# An antibody Fv against a Vibrio PemK/MazF toxin

A tryptophan on a helix marks one side of this binding site, which runs across several strands to an acidic loop. The target is a Vibrio toxin of the PemK/MazF family, from a type II toxin-antitoxin system. Every structure here, and every gain, loss or tie, is estimated by computation rather than measured.

Target: MEVKSEGKRYFKMQYPDESCPIISVRGRSRPVTVLSENALVVLTKGVSKSRMGAMVSGVINYPNGNQDEVHGYIIFIKGKSIIVKLLKNIPIARINEQQRWVLQHYPNFDMRMK

Starting Fv: VH: EVQLVQSGAEVKKPGESLKISCKGSGYRFEHSFIGWVRQMPGKGLEWMGIILLLRDKIRYSPSFQGQVTISADKSISTAYLQWSSLKASDTAMYYCARREYLGPDLGLDIWGQGTMVTVSS VL: DIQMTQSPSTLSASVGDRVTITCRASQSIRDYLAWYQQRPGKAPKLLIYKATSLQSGVPSRFSGSGSGTEFTLTISSLQPDDFATYYCQHNGLENPMATFGQGTKVEIK

Predicted starting complex, target first:
Amino acid sequence: MEVKSEGKRYFKMQYPDESCPIISVRGRSRPVTVLSENALVVLTKGVSKSRMGAMVSGVINYPNGNQDEVHGYIIFIKGKSIIVKLLKNIPIARINEQQRWVLQHYPNFDMRMK
Amino acid sequence: EVQLVQSGAEVKKPGESLKISCKGSGYRFEHSFIGWVRQMPGKGLEWMGIILLLRDKIRYSPSFQGQVTISADKSISTAYLQWSSLKASDTAMYYCARREYLGPDLGLDIWGQGTMVTVSS
Amino acid sequence: DIQMTQSPSTLSASVGDRVTITCRASQSIRDYLAWYQQRPGKAPKLLIYKATSLQSGVPSRFSGSGSGTEFTLTISSLQPDDFATYYCQHNGLENPMATFGQGTKVEIK
Repeated sequence: MEVKSEGKRYFKMQYPDESCPIISVRGRSRPVTVLSENALVVLTKGVSKSRMGAMVSGVINYPNGNQDEVHGYIIFIKGKSIIVKLLKNIPIARINEQQRWVLQHYPNFDMRMK
Repeated sequence: EVQLVQSGAEVKKPGESLKISCKGSGYRFEHSFIGWVRQMPGKGLEWMGIILLLRDKIRYSPSFQGQVTISADKSISTAYLQWSSLKASDTAMYYCARREYLGPDLGLDIWGQGTMVTVSS
Repeated sequence: DIQMTQSPSTLSASVGDRVTITCRASQSIRDYLAWYQQRPGKAPKLLIYKATSLQSGVPSRFSGSGSGTEFTLTISSLQPDDFATYYCQHNGLENPMATFGQGTKVEIK
């Protein structure tokens, strides 16, 4: 599912399994498999459909050691994956930094989300 | 204190099954990889495989693919190495070791004490 | 697969000697190399990570150098506790196979 905001299309990057960011929410930690300025895809242990629209607030820990505070809400639940729409975008500088990090450490990995 | 504690020594006969364990404590177990290393008597270290606990992803060395099963139970912070049918050539010391998931690549910074497995008629 | 070759396989040395062990990779592994010490009857212990970084609690007489395909572990002044077997290991992120060198045994002369 593609996440759009006000007609804008944000670049989505996927991470290799070995180096996903970790989002920490109320002491629970889960991998972030796809990153964009306005949304996250988070791998969970399974989430009830009744959690649609629930607020998510936490800290993303990136594979290079940087962190961002994030606040958003669940807009999609499929299997063990959820999409969290962010209230405040992740800075584009962060997205660019993460693209460079993945390219440097995984030169043959295709980070583009199809 | 960050530790990996392995199950005790095993004496088995060829054809028997075996499951040995590696329990982590003092850190967030799921924020790591657990690797398994074999050392046959008088020999060097051999990489067997690794489990990425955050994603439940397992990768085996080609020499060990299909020979052993790596698994974990994150609810009790324990990784496992398992044989369905032991051979005498499986006689060795088996180590588990931790690699941290995030941050700089620190190598295998914490090792279990080892589990000696002896397989003889 | 990436092969790791250590040299020498065995060396004899005396307390106080400078000891140098070489590890060569069959293709570039950048700086994704670790060094381990294994004393007889003990589990391996991490000495050096990322080719040159000293693990916490490891004495400063140990140092690592190199990048790409050639790496060196140096013990500046050998101590009694340093008679052990040393292993290099490739553990790159893109290829998470951890490949060990065959080991270098440092023996008392």

Numbering is sequential along each chain, not by an antibody scheme. Each candidate is built on, and compared with, the baseline, the best design so far.

## CDR-H3 and the flanking loops

Q: Heavy-chain G103 only grazes target P63. What does G103N do?

A: It is predicted to bind more tightly and becomes the baseline. N103 still only grazes P63, but heavy-chain P104 now meets target W101, while heavy-chain D105 and light-chain Y32 reach target H105. Replacing flexible glycine may settle the loop against the helix.

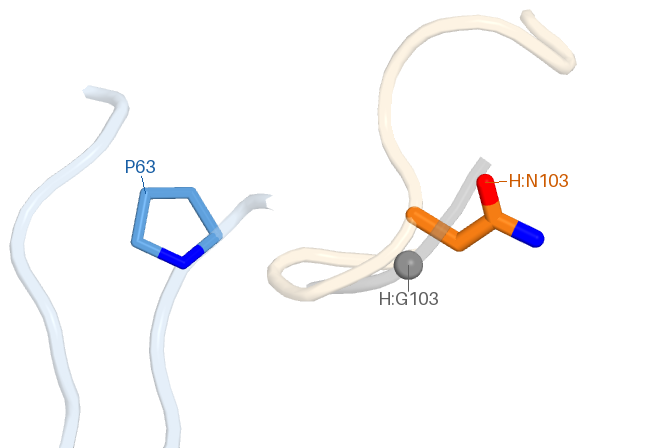
Heavy-chain G103N beside target P63, with the old side chain gray, the new one orange and target residues blue, as in all close-ups. Throughout, dashed lines are the polar contacts of just the one model drawn; the discussion ignores those that don't recur across predictions.

Q: Heavy-chain L54 rests on target I22 and P31. Light-chain E94 lies along target Y106, P107 and N108, hydrogen-bonding to N108. How does heavy-chain L54S with light-chain E94D fare?

A: The pair is predicted to bind more weakly and is dropped. S54 loses P31, and D94 loses N108. Shorter side chains probably fall short, though either could be responsible.

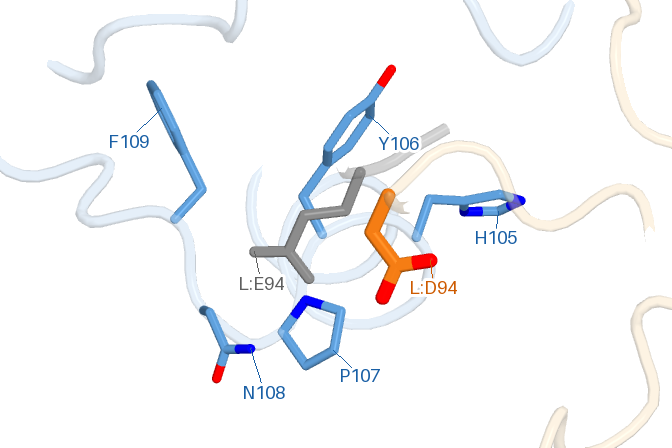
Light-chain E94D beside target Y106, P107 and N108.

## Around the acidic loop

Q: Heavy-chain F33 leans on target E18. What comes of F33Y?

A: Predicted binding is about the same, so the baseline stays. Tyrosine hydrogen-bonds to the E18 backbone, perhaps merely trading packing for a polar contact.

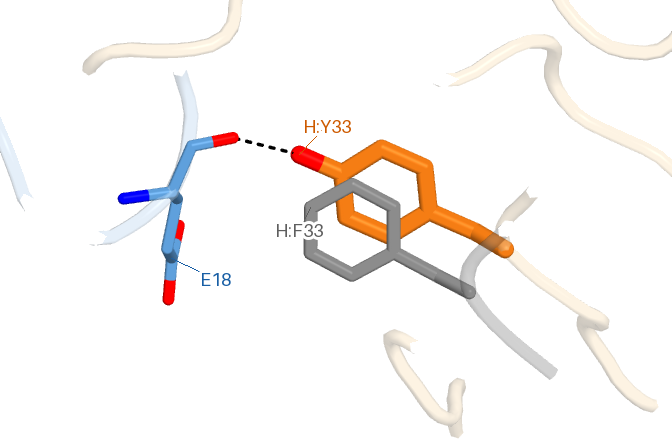
Heavy-chain F33Y beside target E18.

Q: Heavy-chain R55 forms a salt bridge with target D17, bonds to its backbone and touches target P31 and L43. What about R55Y?

A: This candidate is predicted to bind much more weakly and is discarded. Tyrosine keeps the packing and backbone bond, even adding target C20, but the salt bridge goes, as does one between heavy-chain K57 and target E18. Positive charge appears to matter here.

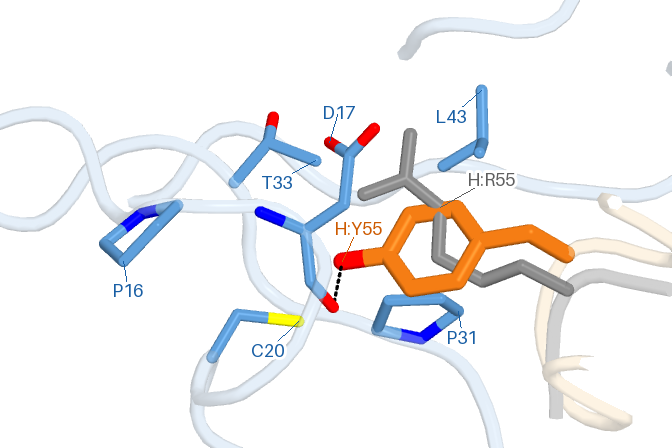
Heavy-chain R55Y among target D17, C20, P31 and L43.

Q: Heavy-chain L54 covers target I22 and P31, while heavy-chain Y101 contacts target E18, S19, C20 and I22. What follows from L54D/Y101P?

A: Much weaker binding is predicted, with no reliable placement on the target, so the baseline holds. Aspartate suits a greasy patch poorly and proline may distort CDR-H3, but their effects cannot be separated.

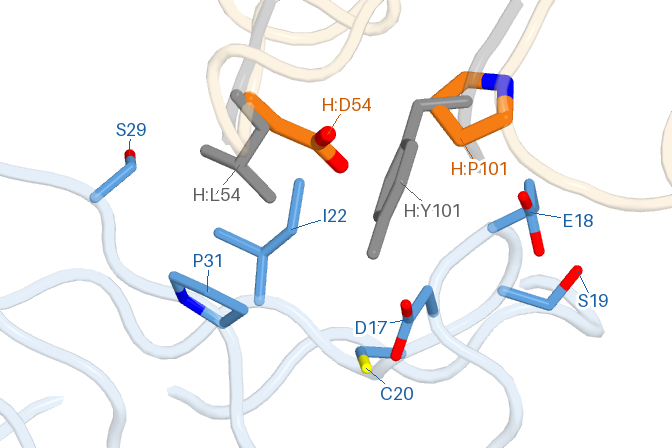
Heavy-chain L54D/Y101P, laid onto the earlier pose, near target E18, C20, I22 and P31.

## The strands and their neighbours

Q: Heavy-chain L102 sits against target I22 and N61. What does L102V change?

A: The Fv is predicted to bind more tightly, making this the baseline. Valine lightly brushes target I22, N61, Y62, P63 and G65, and some contacts with the acidic loop fade. The contacts do not explain the gain.

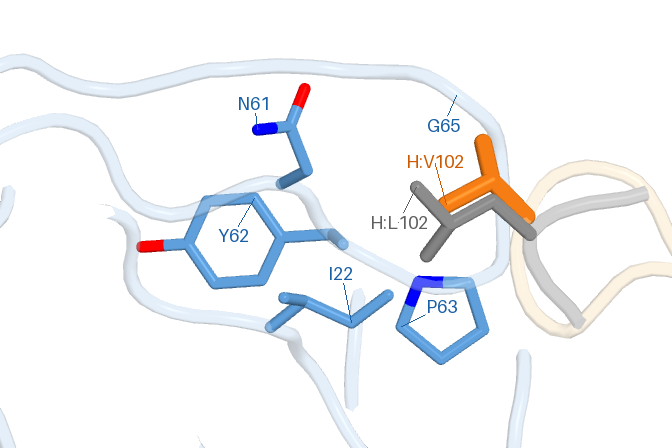
Heavy-chain L102V near target I22, N61 and P63.

Q: Heavy-chain L52 skims target D17 and E18. Does L52N matter?

A: The prediction is essentially unchanged, and leucine stays. Asparagine skims the same residues, suggesting that little depends on this side chain.

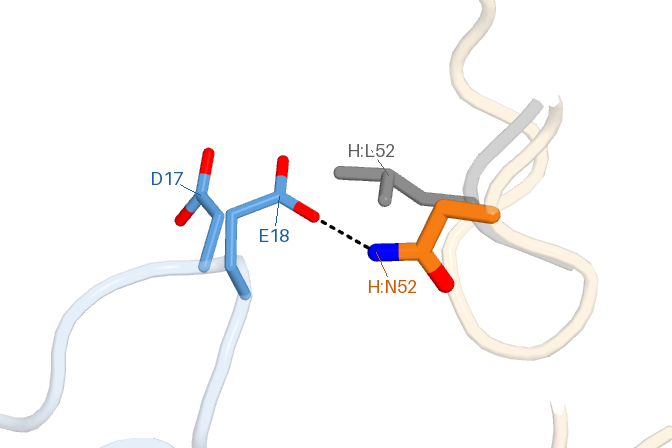
Heavy-chain L52N beside target D17 and E18.

Q: Heavy-chain N103 shares a backbone hydrogen bond with target P63. Light-chain R30 bonds to the target Q104 backbone, and light-chain E94 to that of N108. What about heavy-chain N103K with light-chain R30H/E94I?

A: Together they are predicted to bind much more weakly and are rejected. K103 merely grazes P63, H30 has no lasting contact, and I94 meets target E18 instead. The lost hydrogen bonds plausibly contribute, but no replacement is isolated.

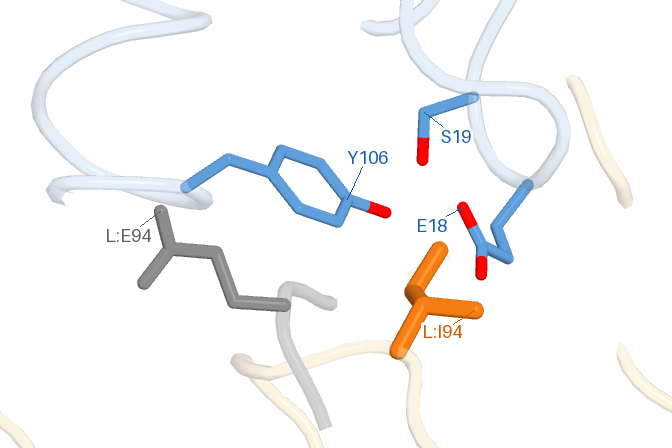
Light-chain E94I near target E18 and Y106, with the old binder laid onto the new pose.

## CDR-H2 and the start of CDR-H3

Q: Heavy-chain L54 touches target I22 and P31, heavy-chain R55 pairs with target D17, and heavy-chain Y101 rests on target E18. How does L54G/R55D/Y101D do?

A: It is predicted to bind much more weakly, finds no dependable pose and is set aside. The aspartates probably repel the acidic loop, while glycine removes packing.

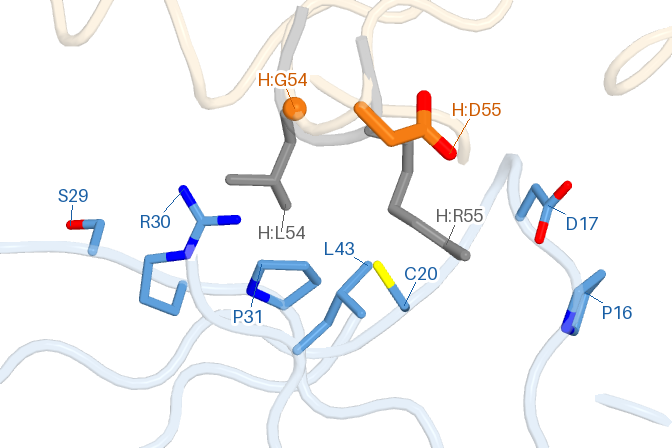
Heavy-chain L54G and R55D, laid onto the earlier pose, near target D17 and P31.

Q: With heavy-chain Y101 resting on target E18, what does Y101A do alone?

A: Predicted binding holds roughly level, and the baseline remains. Alanine just reaches target I22 and P63, while heavy-chain F33 and K57 take up contact with E18. The ring seems dispensable.

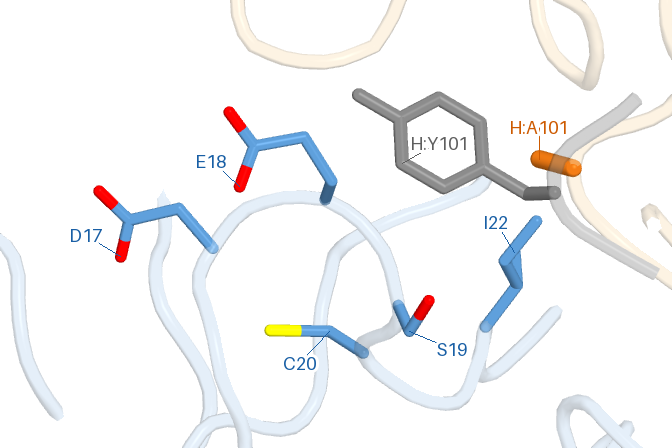
Heavy-chain Y101A near target E18, C20 and I22.

## The rim and the helix

Q: Heavy-chain R28 hydrogen-bonds to target G27 and S29, and heavy-chain L54 touches target I22 and P31. Light-chain Y32 lies on target H105 and bonds to the Q104 backbone. What about heavy-chain R28I/L54I with light-chain Y32F?

A: No clear change is predicted, so none is kept. I28 loses contact, I54 covers target S29 and P31, and F32 retains only H105. The lost bonds may be minor, or offset by the salt bridge regained between heavy-chain K57 and target E18.

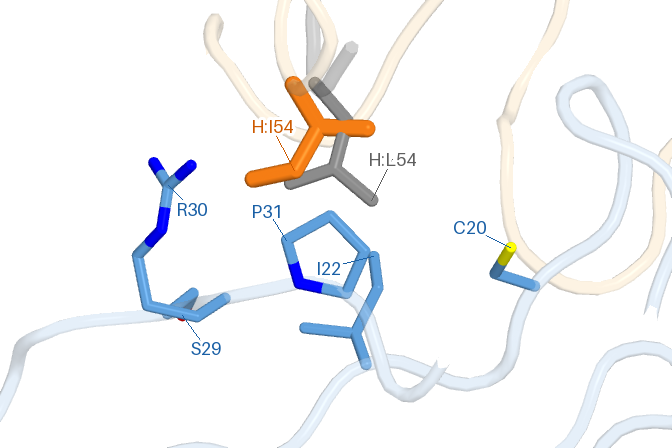
Heavy-chain L54I near target I22, S29 and P31.

Q: Light-chain L93 nestles against target W101, H105 and Y106, while light-chain E94 touches target Y106 and P107 and bonds to the N108 backbone. What does L93I/E94P bring?

A: This candidate is predicted to bind more weakly and goes no further. I93 loses W101, and P94 keeps only Y106. Either lost contact or proline's rigidity could be the cause.

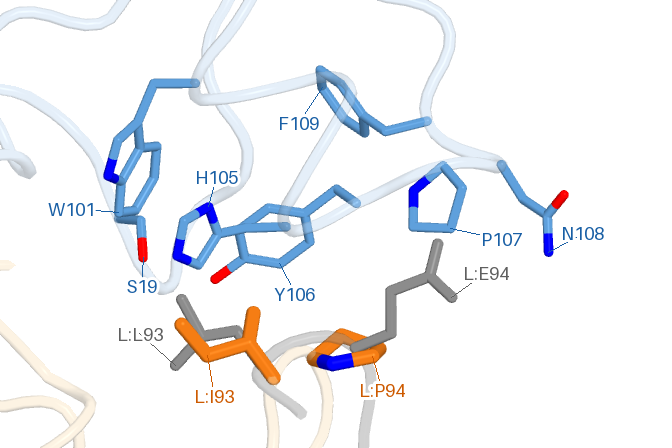
Light-chain L93I/E94P near target W101, Y106 and N108.

## CDR-H1 and the surrounding loops

Q: Heavy-chain F33 currently has no stable contact, and heavy-chain Y101 leans on target E18. What happens with F33Y/Y101Q?

A: The pair is predicted to bind more tightly and becomes the baseline. Y33 packs against target E18 and bonds to its backbone, while Q101 bonds to the target C20 backbone and touches I22. Polar groups seem to suit this exposed backbone. F33Y alone was neutral on an earlier baseline, but Y101Q is not tested alone.

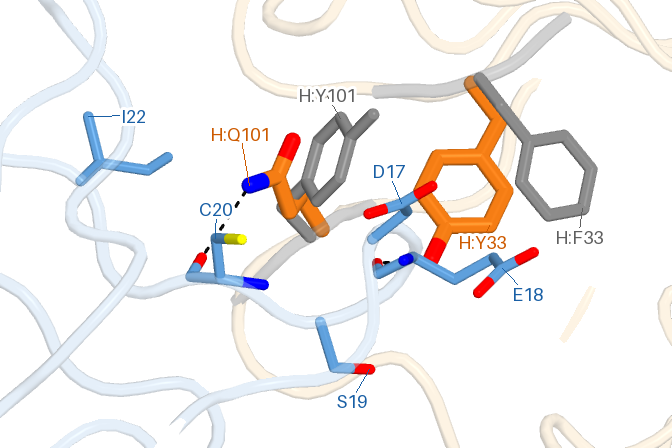
Heavy-chain F33Y/Y101Q beside target E18, C20 and I22.

Q: Heavy-chain Y33 bonds to the target E18 backbone, and light-chain R30 to that of Q104. How does heavy-chain Y33G with light-chain R30Y fare?

A: Far weaker binding is predicted, without a trustworthy pose, and both are dropped. Disturbing both sides of the site at once may leave too little anchorage.

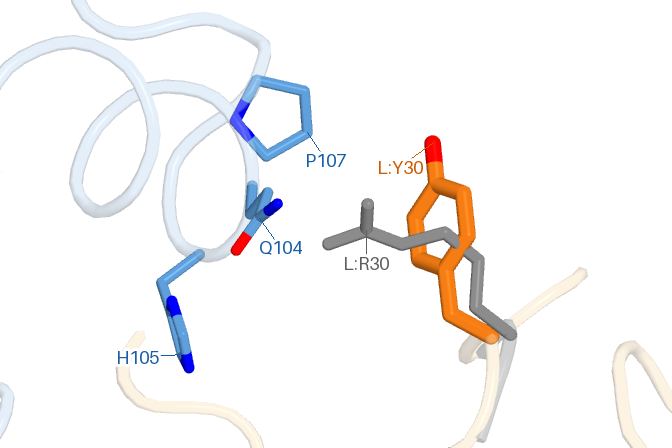
Light-chain R30Y, laid onto the earlier pose, near target Q104, H105 and P107.

Q: Heavy-chain Y33 holds target E18, light-chain Y32 contacts target Q104 and H105, and light-chain A98 has no regular partner. What of heavy-chain Y33H with light-chain Y32F/A98I?

A: The combination is predicted to bind more tightly and takes over as baseline. H33 preserves the E18 contacts, F32 keeps only H105, and I98 stays clear. New hydrogen bonds join heavy-chain Q101 to the target E18 backbone and light-chain E94 to that of F109. A subtle reseating may help, though no single replacement earns the credit.

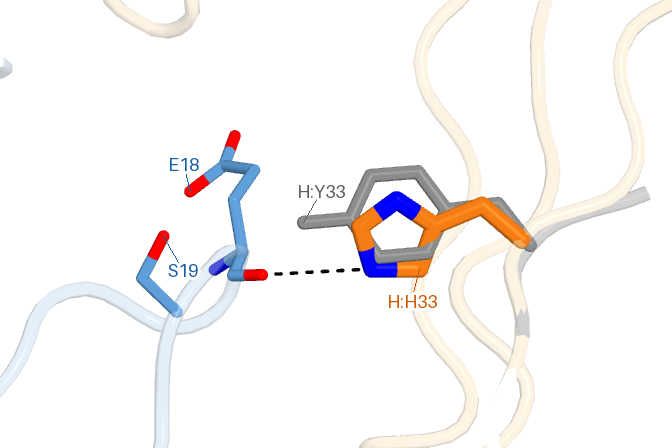
Heavy-chain Y33H beside target E18 and S19.

Q: Heavy-chain V102 now packs against target I22 and N61. What does V102I do?

A: Predicted binding is much the same, and valine stays. Isoleucine adds target Y62 and P63 without evident benefit. Both branch near the backbone, unlike leucine, so shape may matter more than size.

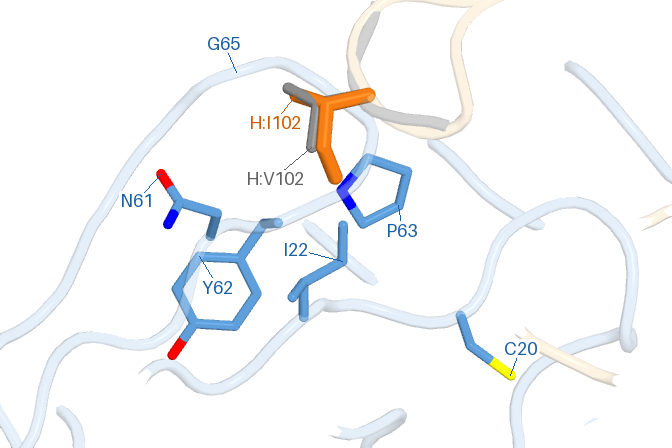
Heavy-chain V102I among target I22, N61, Y62 and P63.

## The whole interface

The best design carries heavy-chain F33H/Y101Q/L102V/G103N and light-chain Y32F/A98I. It is predicted to bind much more tightly than the start, with a confidently modelled interface.

Final Fv: VH: EVQLVQSGAEVKKPGESLKISCKGSGYRFEHSHIGWVRQMPGKGLEWMGIILLLRDKIRYSPSFQGQVTISADKSISTAYLQWSSLKASDTAMYYCARREQVNPDLGLDIWGQGTMVTVSS VL: DIQMTQSPSTLSASVGDRVTITCRASQSIRDFLAWYQQRPGKAPKLLIYKATSLQSGVPSRFSGSGSGTEFTLTISSLQPDDFATYYCQHNGLENPMITFGQGTKVEIK

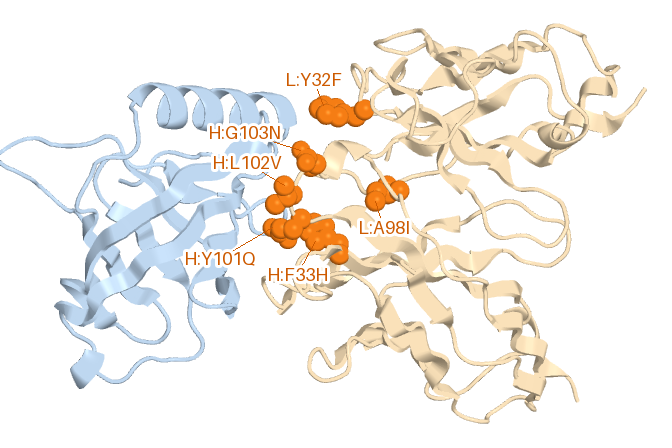
The final complex, with the target pale blue, the binder pale orange and side chains that differ from the start as orange spheres.

What does this target want? At its D17 and E18, the predictions favor positive charge, especially heavy-chain R55, supported by K57 and R59. Along that loop's backbone, they favor hydrogen-bonding partners such as heavy-chain H33 and Q101. Against the strands, they favor valine or isoleucine at heavy-chain 102, asparagine over glycine at 103, and probably a hydrophobic residue at 54.

Around the helix, the favored designs keep light-chain R30 bonded to target Q104, an aromatic ring at light-chain 32 on target H105, light-chain L93 on target W101, and light-chain E94 reaching target N108. The predictions disfavor losing the charge at heavy-chain 55. On the evidence of combined replacements only, they also argue against acids near the acidic loop, proline at heavy-chain 101, glycine at heavy-chain 33, and replacing light-chain R30 or E94.